# Nanobody design against a cupin domain protein

The target is a cupin type-2 domain-containing protein from Thermococcaceae.

Target sequence: MIVVKVGEAERIDNPHGVDVKKLIGMENVQILHVTLKPGEGLKKHATPVDAFLYVIKGKGMVEVGDEKEEVRKATLVYLPKEVPHSVENTGSLEMKFLVIKVG

Starting nanobody, numbered sequentially along the chain: QVQLQESGGGLVQPGGSLRLSCAASGFTFSKKFMYWVRQAPEKGLEWVSTISEDGSEKYYKDSVKGRFTVSRDNAKNTLYLQMNSLKPEDAAQYYCATHLSKDYWDFPYRGQGTQVTVSS

Predicted structure:
């Protein structure tokens, strides 16, 4: 059994300059915990594998390709591989979410 | 070894046009989505455009839609960006980029870039 507590996980460097913690990395699965301060975001980018974004806390705007959707806690977003996507904290409080990469 | 070589930058007046090229080698170009990104002085890297392996899917940053056209020639391993109606805010170092690994954070591999300057 592997148990990972976010409060004990190390922040990793990333090109977006935000709080990212790698919770699990396996051959075909990576799970990240992301915290965005108000006005922070993940800049538009694409990933080489399929991913899912699950909102834990707060709210934000997600763009996938040419589609936009405001999301809040308990919301899952499918991020197709290679399709550019972005995330922005549009709220006044911290936004927290998982990024689950499968491939 | 993977190489990406951008060219075609230069000085242009507002409203002018430039065509950027990116010569690729060291990987199977036709199996990769390709990206254009840019960086202005003292600013972070900014996504501009994406094109799928066969060119059937193209995506643009909102501020360049209708002005920029991405294309590719898989027989020549070359990526293009046609930039029309250039504005001062388009001035930046332009890079082509692609994913070479499953690293999820990045514009992972890019060339040295080519400078686009838009004079007032």
């Amino acid at each position: 059994m592997i148990v990972v507590k976010v409060g004990e996980a190390e922040r990793i460097d990333n090109p977006h300059g935000v709080d990212v913690k790698k919770l699990i990395g396996m051959e075909n699965v990576q799970i990240l915990h992301v915290t965005l301060k108000p006005g922070e975001g993940l800049k538009k980018h694409a990933t080489p594998v399929d991913a899912f974004l699950y909102v834990i806390k707060g709210k934000g705007m997600v763009e996938v390709g040419d589609e936009k959707e405001e999301v809040r806690k308990a919301t899952l977003v499918y991020l197709p591989k290679e399709v550019p996507h972005s995330v922005e904290n549009t709220g006044s409080l911290e936004m927290k979410f998982l990024v689950i990469k499968v491939g | 070894q993977v190489q990406l070589q951008e060219s075609g930058g230069g000085l242009v007046q507002p409203g002018g046009s430039l065509r950027l090229s990116c010569a690729a080698s060291g990987f199977t170009f036709s199996k990769k989505f390709m990206y254009w990104v840019r960086q202005a002085p003292e600013k972070g890297l900014e996504w501009v455009s994406t094109i799928s392996e066969d060119g059937s899917e193209k995506y643009y940053k909102d501020s360049v839609k209708g002005r920029f056209t991405v294309s590719r020639d898989n027989a020549k391993n070359t990526l293009y960006l046609q930039m029309n109606s250039l504005k001062p805010e388009d001035a930046a170092q332009y890079y082509c980029a692609t994913h070479l690994s499953k690293d999820y954070w990045d514009f992972p591999y890019r060339g040295q870039g080519t400078q686009v300057t838009v004079s007032s």

Every structure and binding outcome here comes from computation, not measurement.

Step 1. The starting binder takes Y59->N in CDR2 and S101->M, Y104->F and F107->L in CDR3, and predicted affinity falls. Binder Y59 originally lies against target G65, V83 and P84, and binder Y104 against target L32 and K101, while the other two positions make little or no contact. The variant cannot be placed reliably. Losing the Y59 ring is a plausible cost, but no mutation is isolated.

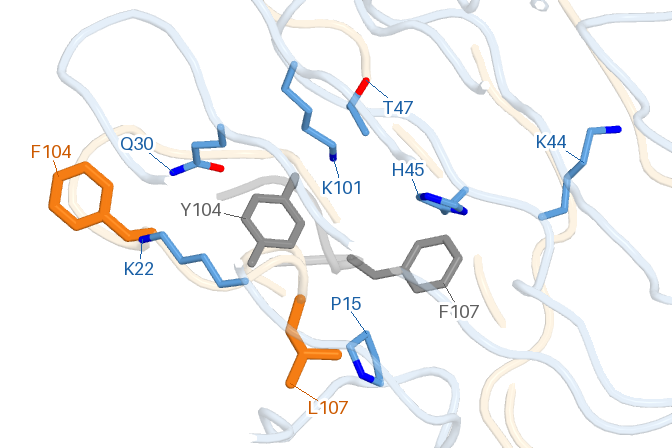
Y104->F and F107->L overlaid on the earlier pose near target Q30, H45 and K101, with old side chains gray, new ones orange and target residues blue. Only one of the repeated predictions is pictured each time, with dashes for its possible hydrogen bonds; the text follows the consensus of the predictions, so the two can differ.

Step 2. K102->G in CDR3 comes out behind the starting design in the prediction. The lysine rests on target V49 and hydrogen-bonds to the backbone of target G103. Glycine removes the side chain and loosens the loop, either of which could explain why no dependable pose emerges.

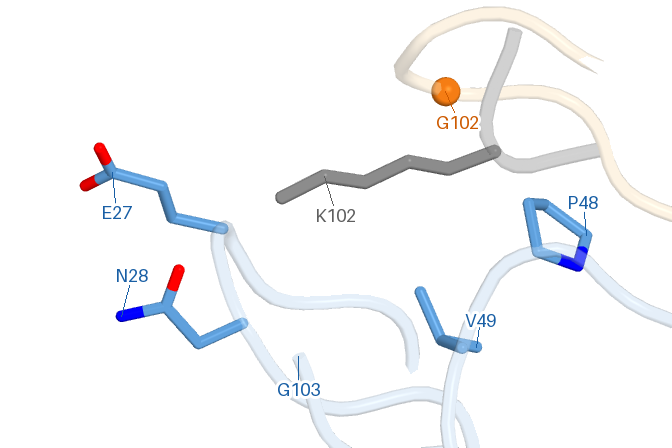
K102->G beside target E27, V49 and G103.

Step 3. F33->I in CDR1, with H99->V, Y104->F and F107->W in CDR3, is expected to reduce affinity. Binder F33 meets target E82, and binder H99 lies along the target loop of A46, T47 and P48. The smaller, beta-branched isoleucine and valine may fail to reach these surfaces, though the new pose is too uncertain to tell.

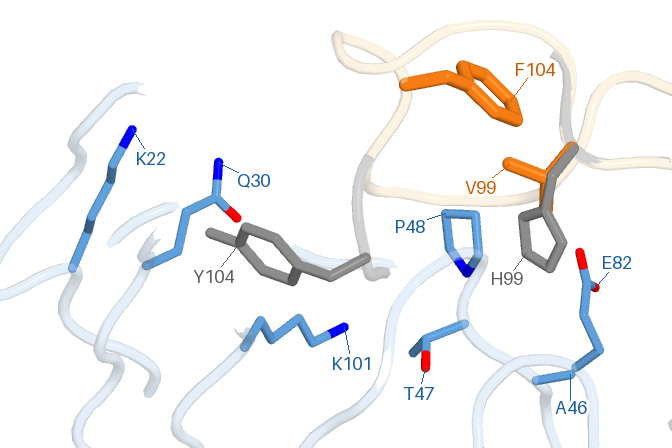
Y104->F and H99->V overlaid on the earlier pose, with target A46, T47, P48 and K101.

Step 4. Predicted affinity also falls when F33->I and H99->V are combined with D103->M and F107->E in CDR3. Binder D103 only grazes target P48 and binder F107 has no stable partner, so suspicion rests on the two mutations shared with step 3. Without a reliable pose, this remains an inference.

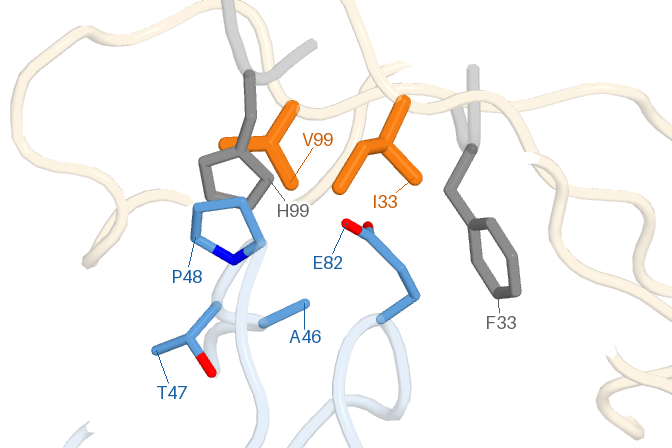
H99->V and F33->I near target A46, T47, P48 and E82.

Step 5. With Y104->S alone, the binder comes out behind in the prediction. The tyrosine contacts target L32 and K101, whereas the serine variant finds no settled position on the target. Serine may be too small for this CDR3 site or may alter the loop's shape; the result does not establish that a ring is required.

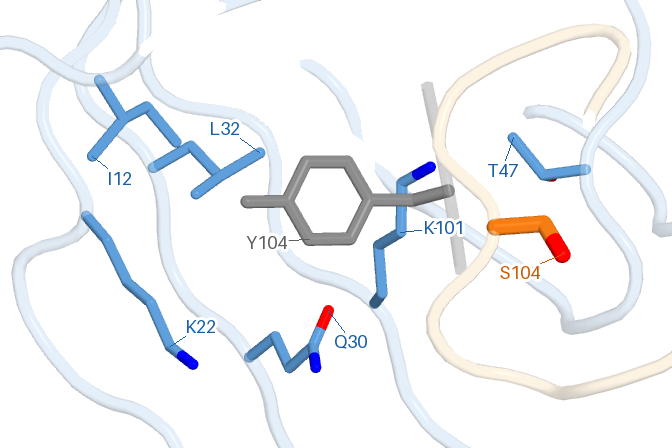
Y104->S overlaid on the earlier pose near target Q30, L32 and K101.

Step 6. The CDR1 pair F33->L and Y35->W is expected to reduce affinity, leaving the starting design as the incumbent. Both original residues engage target E82, F33 by packing and Y35 by a hydrogen bond, and the tyrosine also touches target A46. The new contacts are uncertain, but leucine offers less flat surface and tryptophan may crowd position 35.

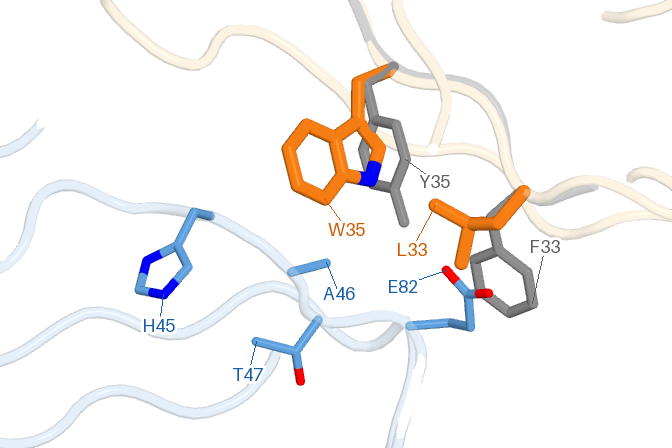
Y35->W and F33->L overlaid on the earlier pose beside target A46 and E82.

Step 7. F33->W is made alone, and predicted affinity rises, so this variant becomes the incumbent. Tryptophan lies against target E82, as phenylalanine does. With the same partner before and after, the likely benefit is a broader ring covering more of the glutamate's nonpolar stem.

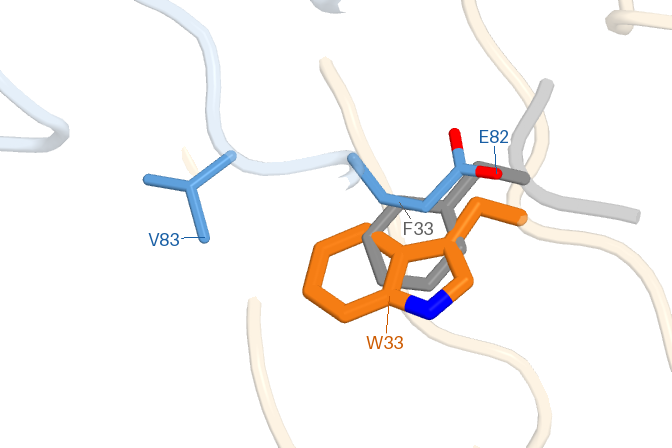
F33->W next to target E82 and V83.

Step 8. On the W33 incumbent, Y104->Q leaves predicted affinity about level and is not kept. Glutamine gives up the tyrosine's contacts with target L32 and K101. Elsewhere, binder K102 gains a hydrogen bond to the backbone of target G103, while binder H99 loses one to target E82. These changes may offset each other, and the ring at 104 appears dispensable in this background.

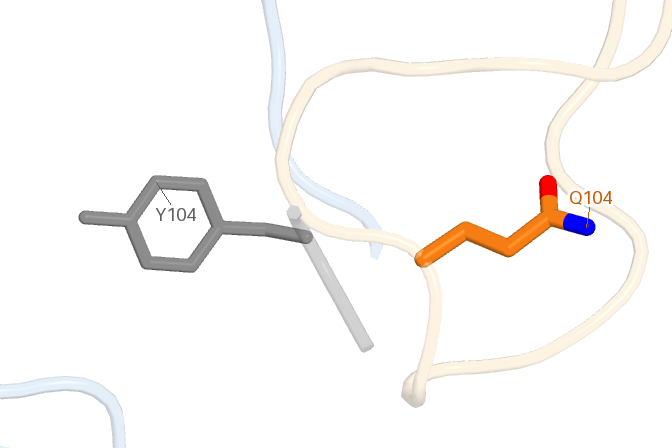
Y104->Q with the old binder overlaid on the new pose and no target residue near enough to draw.

Step 9. With W33->N in CDR1 and W105->V in CDR3, predicted affinity falls sharply. In the incumbent, W33 covers target E82 and W105 sits against the hydrophobic target residues I12 and L32. Removing both large rings probably strips away much of the buried surface, and no trustworthy pose remains.

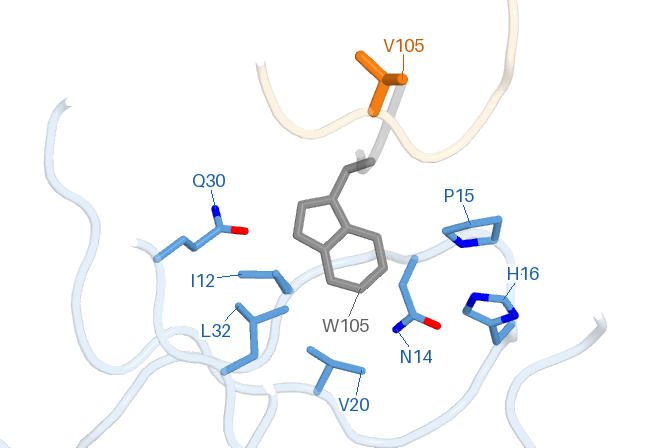
W105->V overlaid on the earlier pose among target I12, P15, H16 and L32.

Step 10. The CDR3 mutations H99->L, L100->F, Y104->Q and D106->G come out ahead in the prediction, and all four join W33 in the incumbent. Binder L99 keeps the packing along target A46, T47 and P48 without histidine's hydrogen bonds to A46 and E82, suggesting that a nonpolar fit suffices there. Binder F100 and G106 just brush target P48 and P15 respectively, and Q104 again lacks a steady partner. Meanwhile, binder K102 gains packing and a backbone hydrogen bond with target K101, and binder D103 bonds to target Q30. The loop may be seated better as a whole, but no single mutation can take the credit.

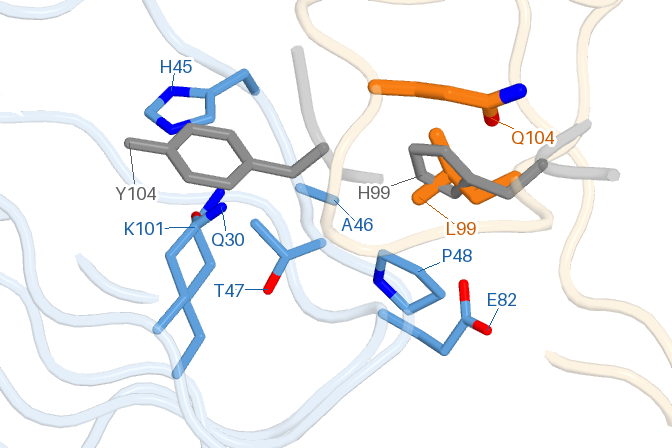
H99->L and Y104->Q with target Q30, A46, T47, P48, E82 and K101.

Step 11. The reversion W33->F, together with F100->S, S101->D and K102->I in CDR3, is expected to reduce affinity. Isoleucine touches target N28, V49 and K101 but lacks the lysine's hydrogen bonds to target E27 and K101. Binder positions 100 and 101 still only skim target P48. Binder F33 keeps the packing on target E82 and V83 and adds a backbone hydrogen bond to E82, yet that glutamate loses a bond from binder Y35 and has the like-charged binder E53 nearby. Poorer polar pairing at either site could be responsible.

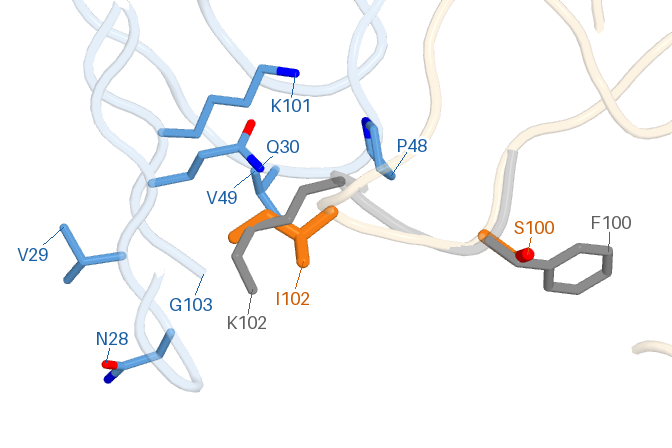
K102->I and F100->S near target N28, P48, V49 and K101.

Step 12. Y35->V in CDR1 and D103->H in CDR3 put the variant far behind in the prediction. Binder Y35 touches target A46 and hydrogen-bonds to both the backbone and side chain of target E82, while binder D103 bonds to target Q30. Valine probably leaves a gap and histidine may not reproduce the aspartate's bond, although no credible pose is available to check either idea.

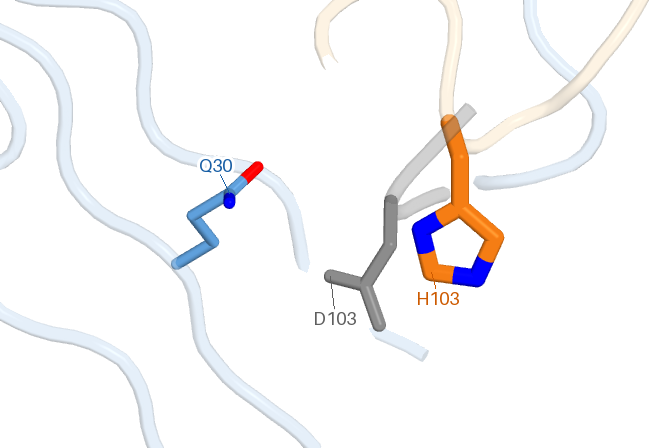
D103->H beside target Q30.

Step 13. T50->F and Y59->R in CDR2 accompany D103->Q and W105->M in CDR3, and predicted affinity falls steeply. Binder T50 and Y59 both meet target P84, and binder W105 fits against target N14, P15, H16, V20 and L32. The mutations alter both patches as well as the partner of target Q30. The variant has no well-defined placement, so the loss cannot be apportioned.

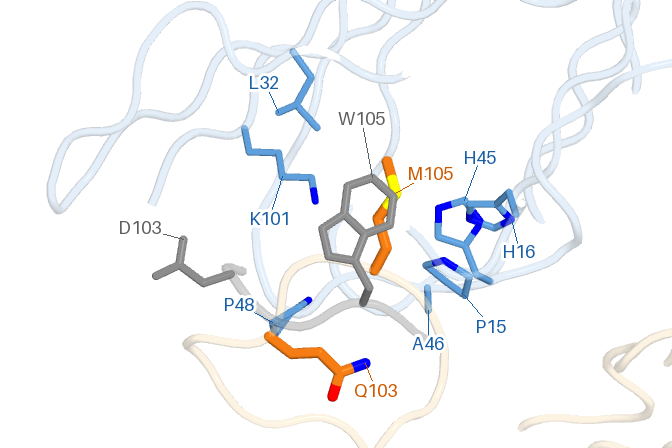
W105->M and D103->Q with target P15, H16, L32 and K101.

Step 14. K102->T on its own is expected to reduce affinity greatly. Threonine retains the contact with target V49 and the backbone hydrogen bond to target K101, but loses the packing on K101 and the bond to the backbone of target E27. Binder Y59 also parts from target D66. Lysine's length and terminal amine therefore seem important, since a short polar side chain does not replace them.

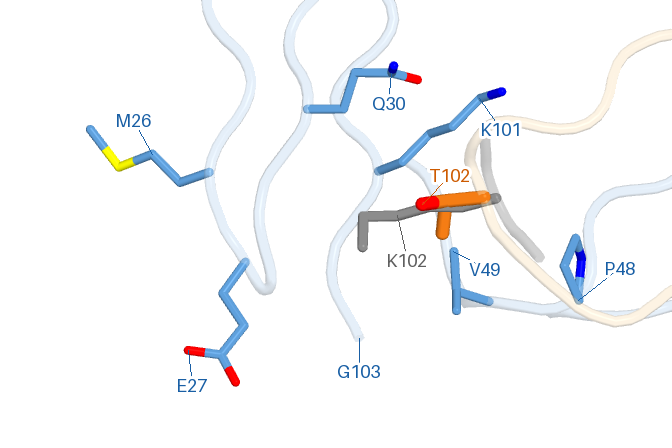
K102->T near target E27, V49, K101 and G103.

Step 15. Y35->T, T50->W, W105->T and F107->Q, spread over all three CDRs, come out far behind in the prediction. The binder gives up the Y35 ring at target A46 and E82, the W105 ring around target P15 and L32, and the F107 ring at target H45. It also gains bulk beside target P84. Lost packing and crowding are both plausible, as the complex cannot be modelled with confidence.

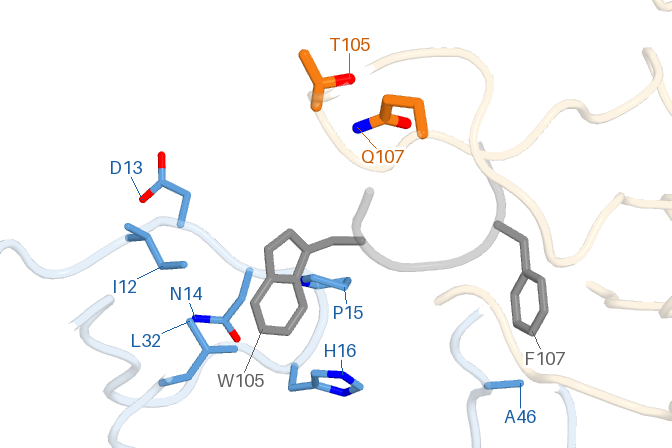
W105->T and F107->Q overlaid on the earlier pose near target N14, P15, H16 and L32.

Step 16. Y35->F in CDR1 and E57->K in CDR2 are expected to enhance affinity, and both enter the incumbent. Phenylalanine packs against target A46 and E82 without the tyrosine's hydrogen bonds, which suggests that the ring matters more than the hydroxyl. Binder position 57 has no lasting contact before or after, though a positive charge might suit the acidic residues on this side of the target. The contacts alone do not explain the gain.

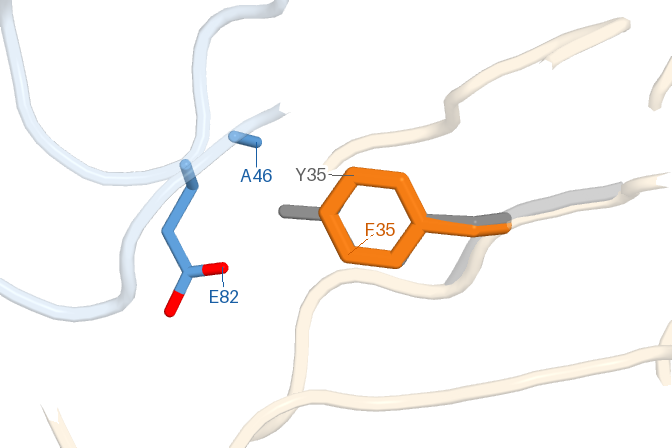
Y35->F beside target A46 and E82.

Step 17. CDR3 takes L99->T, S101->L, K102->G and G106->D, and predicted affinity falls a long way. Binder T99 gains a hydrogen bond to target E82 and still meets P48, but leaves target A46 and T47. Glycine loses all the lysine's contacts with target E27, V49, K101 and G103. Binder L101 makes only glancing contact, D106 settles against target P15, and W105 trades target N14 for H45. Given steps 2 and 14, losing the lysine is probably a major cause.

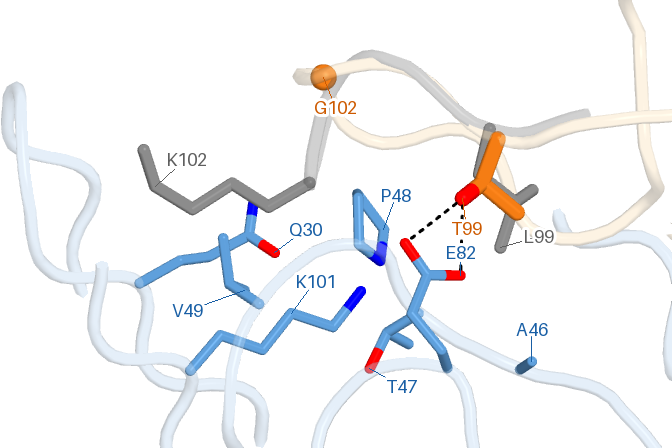
L99->T and K102->G with target A46, T47, P48, V49, E82 and K101.

Step 18. With W33->H in CDR1 and T50->F in CDR2, the variant comes out far behind in the prediction and the incumbent stands. Histidine offers target E82 and V83 a smaller, more polar ring, while phenylalanine may overfill the space that threonine occupies at target P84. The pose is unresolved, so both explanations are tentative.

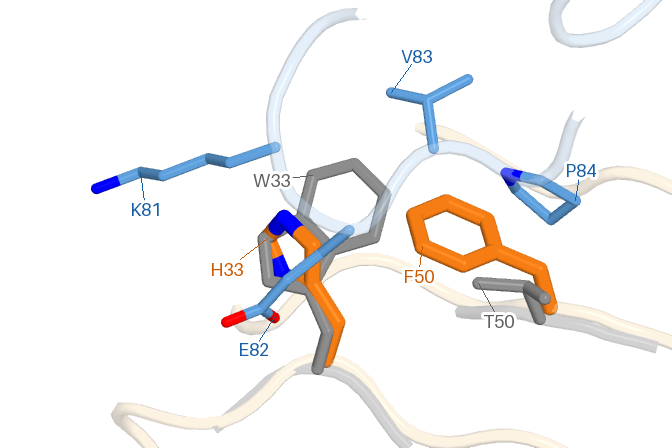
W33->H and T50->F near target E82, V83 and P84.

The best design overall is the incumbent from step 16, carrying F33->W, Y35->F, E57->K, H99->L, L100->F, Y104->Q and D106->G. It comes out far ahead of the start in the prediction, and its interface is modelled with moderate confidence.

Final sequence: QVQLQESGGGLVQPGGSLRLSCAASGFTFSKKWMFWVRQAPEKGLEWVSTISEDGSKKYYKDSVKGRFTVSRDNAKNTLYLQMNSLKPEDAAQYYCATLFSKDQWGFPYRGQGTQVTVSS

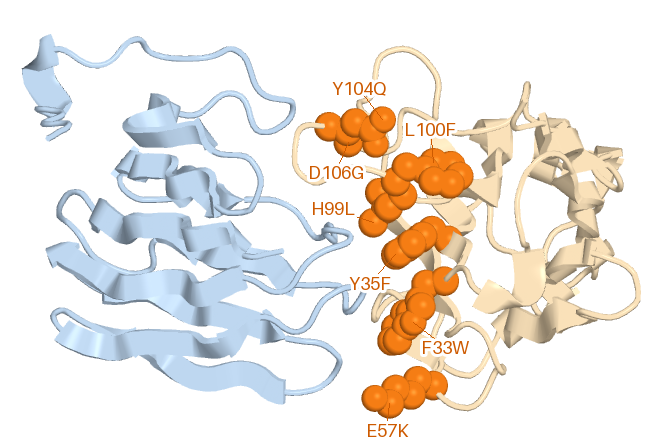
The final complex, with the target pale blue, the binder pale orange and side chains that differ from the start as orange spheres.

Against this target, the predictions favor aromatic rings around target E82: tryptophan at binder position 33, the only gain traced to a single mutation, and a six-membered ring at 35, where no hydroxyl seems necessary. In CDR3 they favor lysine at 102, long enough to pack on target V49 and K101 and bond to the backbone of target E27 and G103. Leucine at 99 suits the target loop from A46 to P48, and tryptophan at 105 covers target N14, P15, H16 and L32. Binder W47, T50 and Y59 surround target P84, and binder K65 forms a salt bridge with target D66. Binder position 104 accepts glutamine, although serine fares worse in the starting design.

The clearest thing to avoid is shortening binder K102. Variants that shrink the residues at binder positions 33, 59 or 105, remove the ring at 35, put valine or threonine at 99, or place a bulky aromatic at 50 also have lower predicted affinity, though that evidence comes only from combined mutations.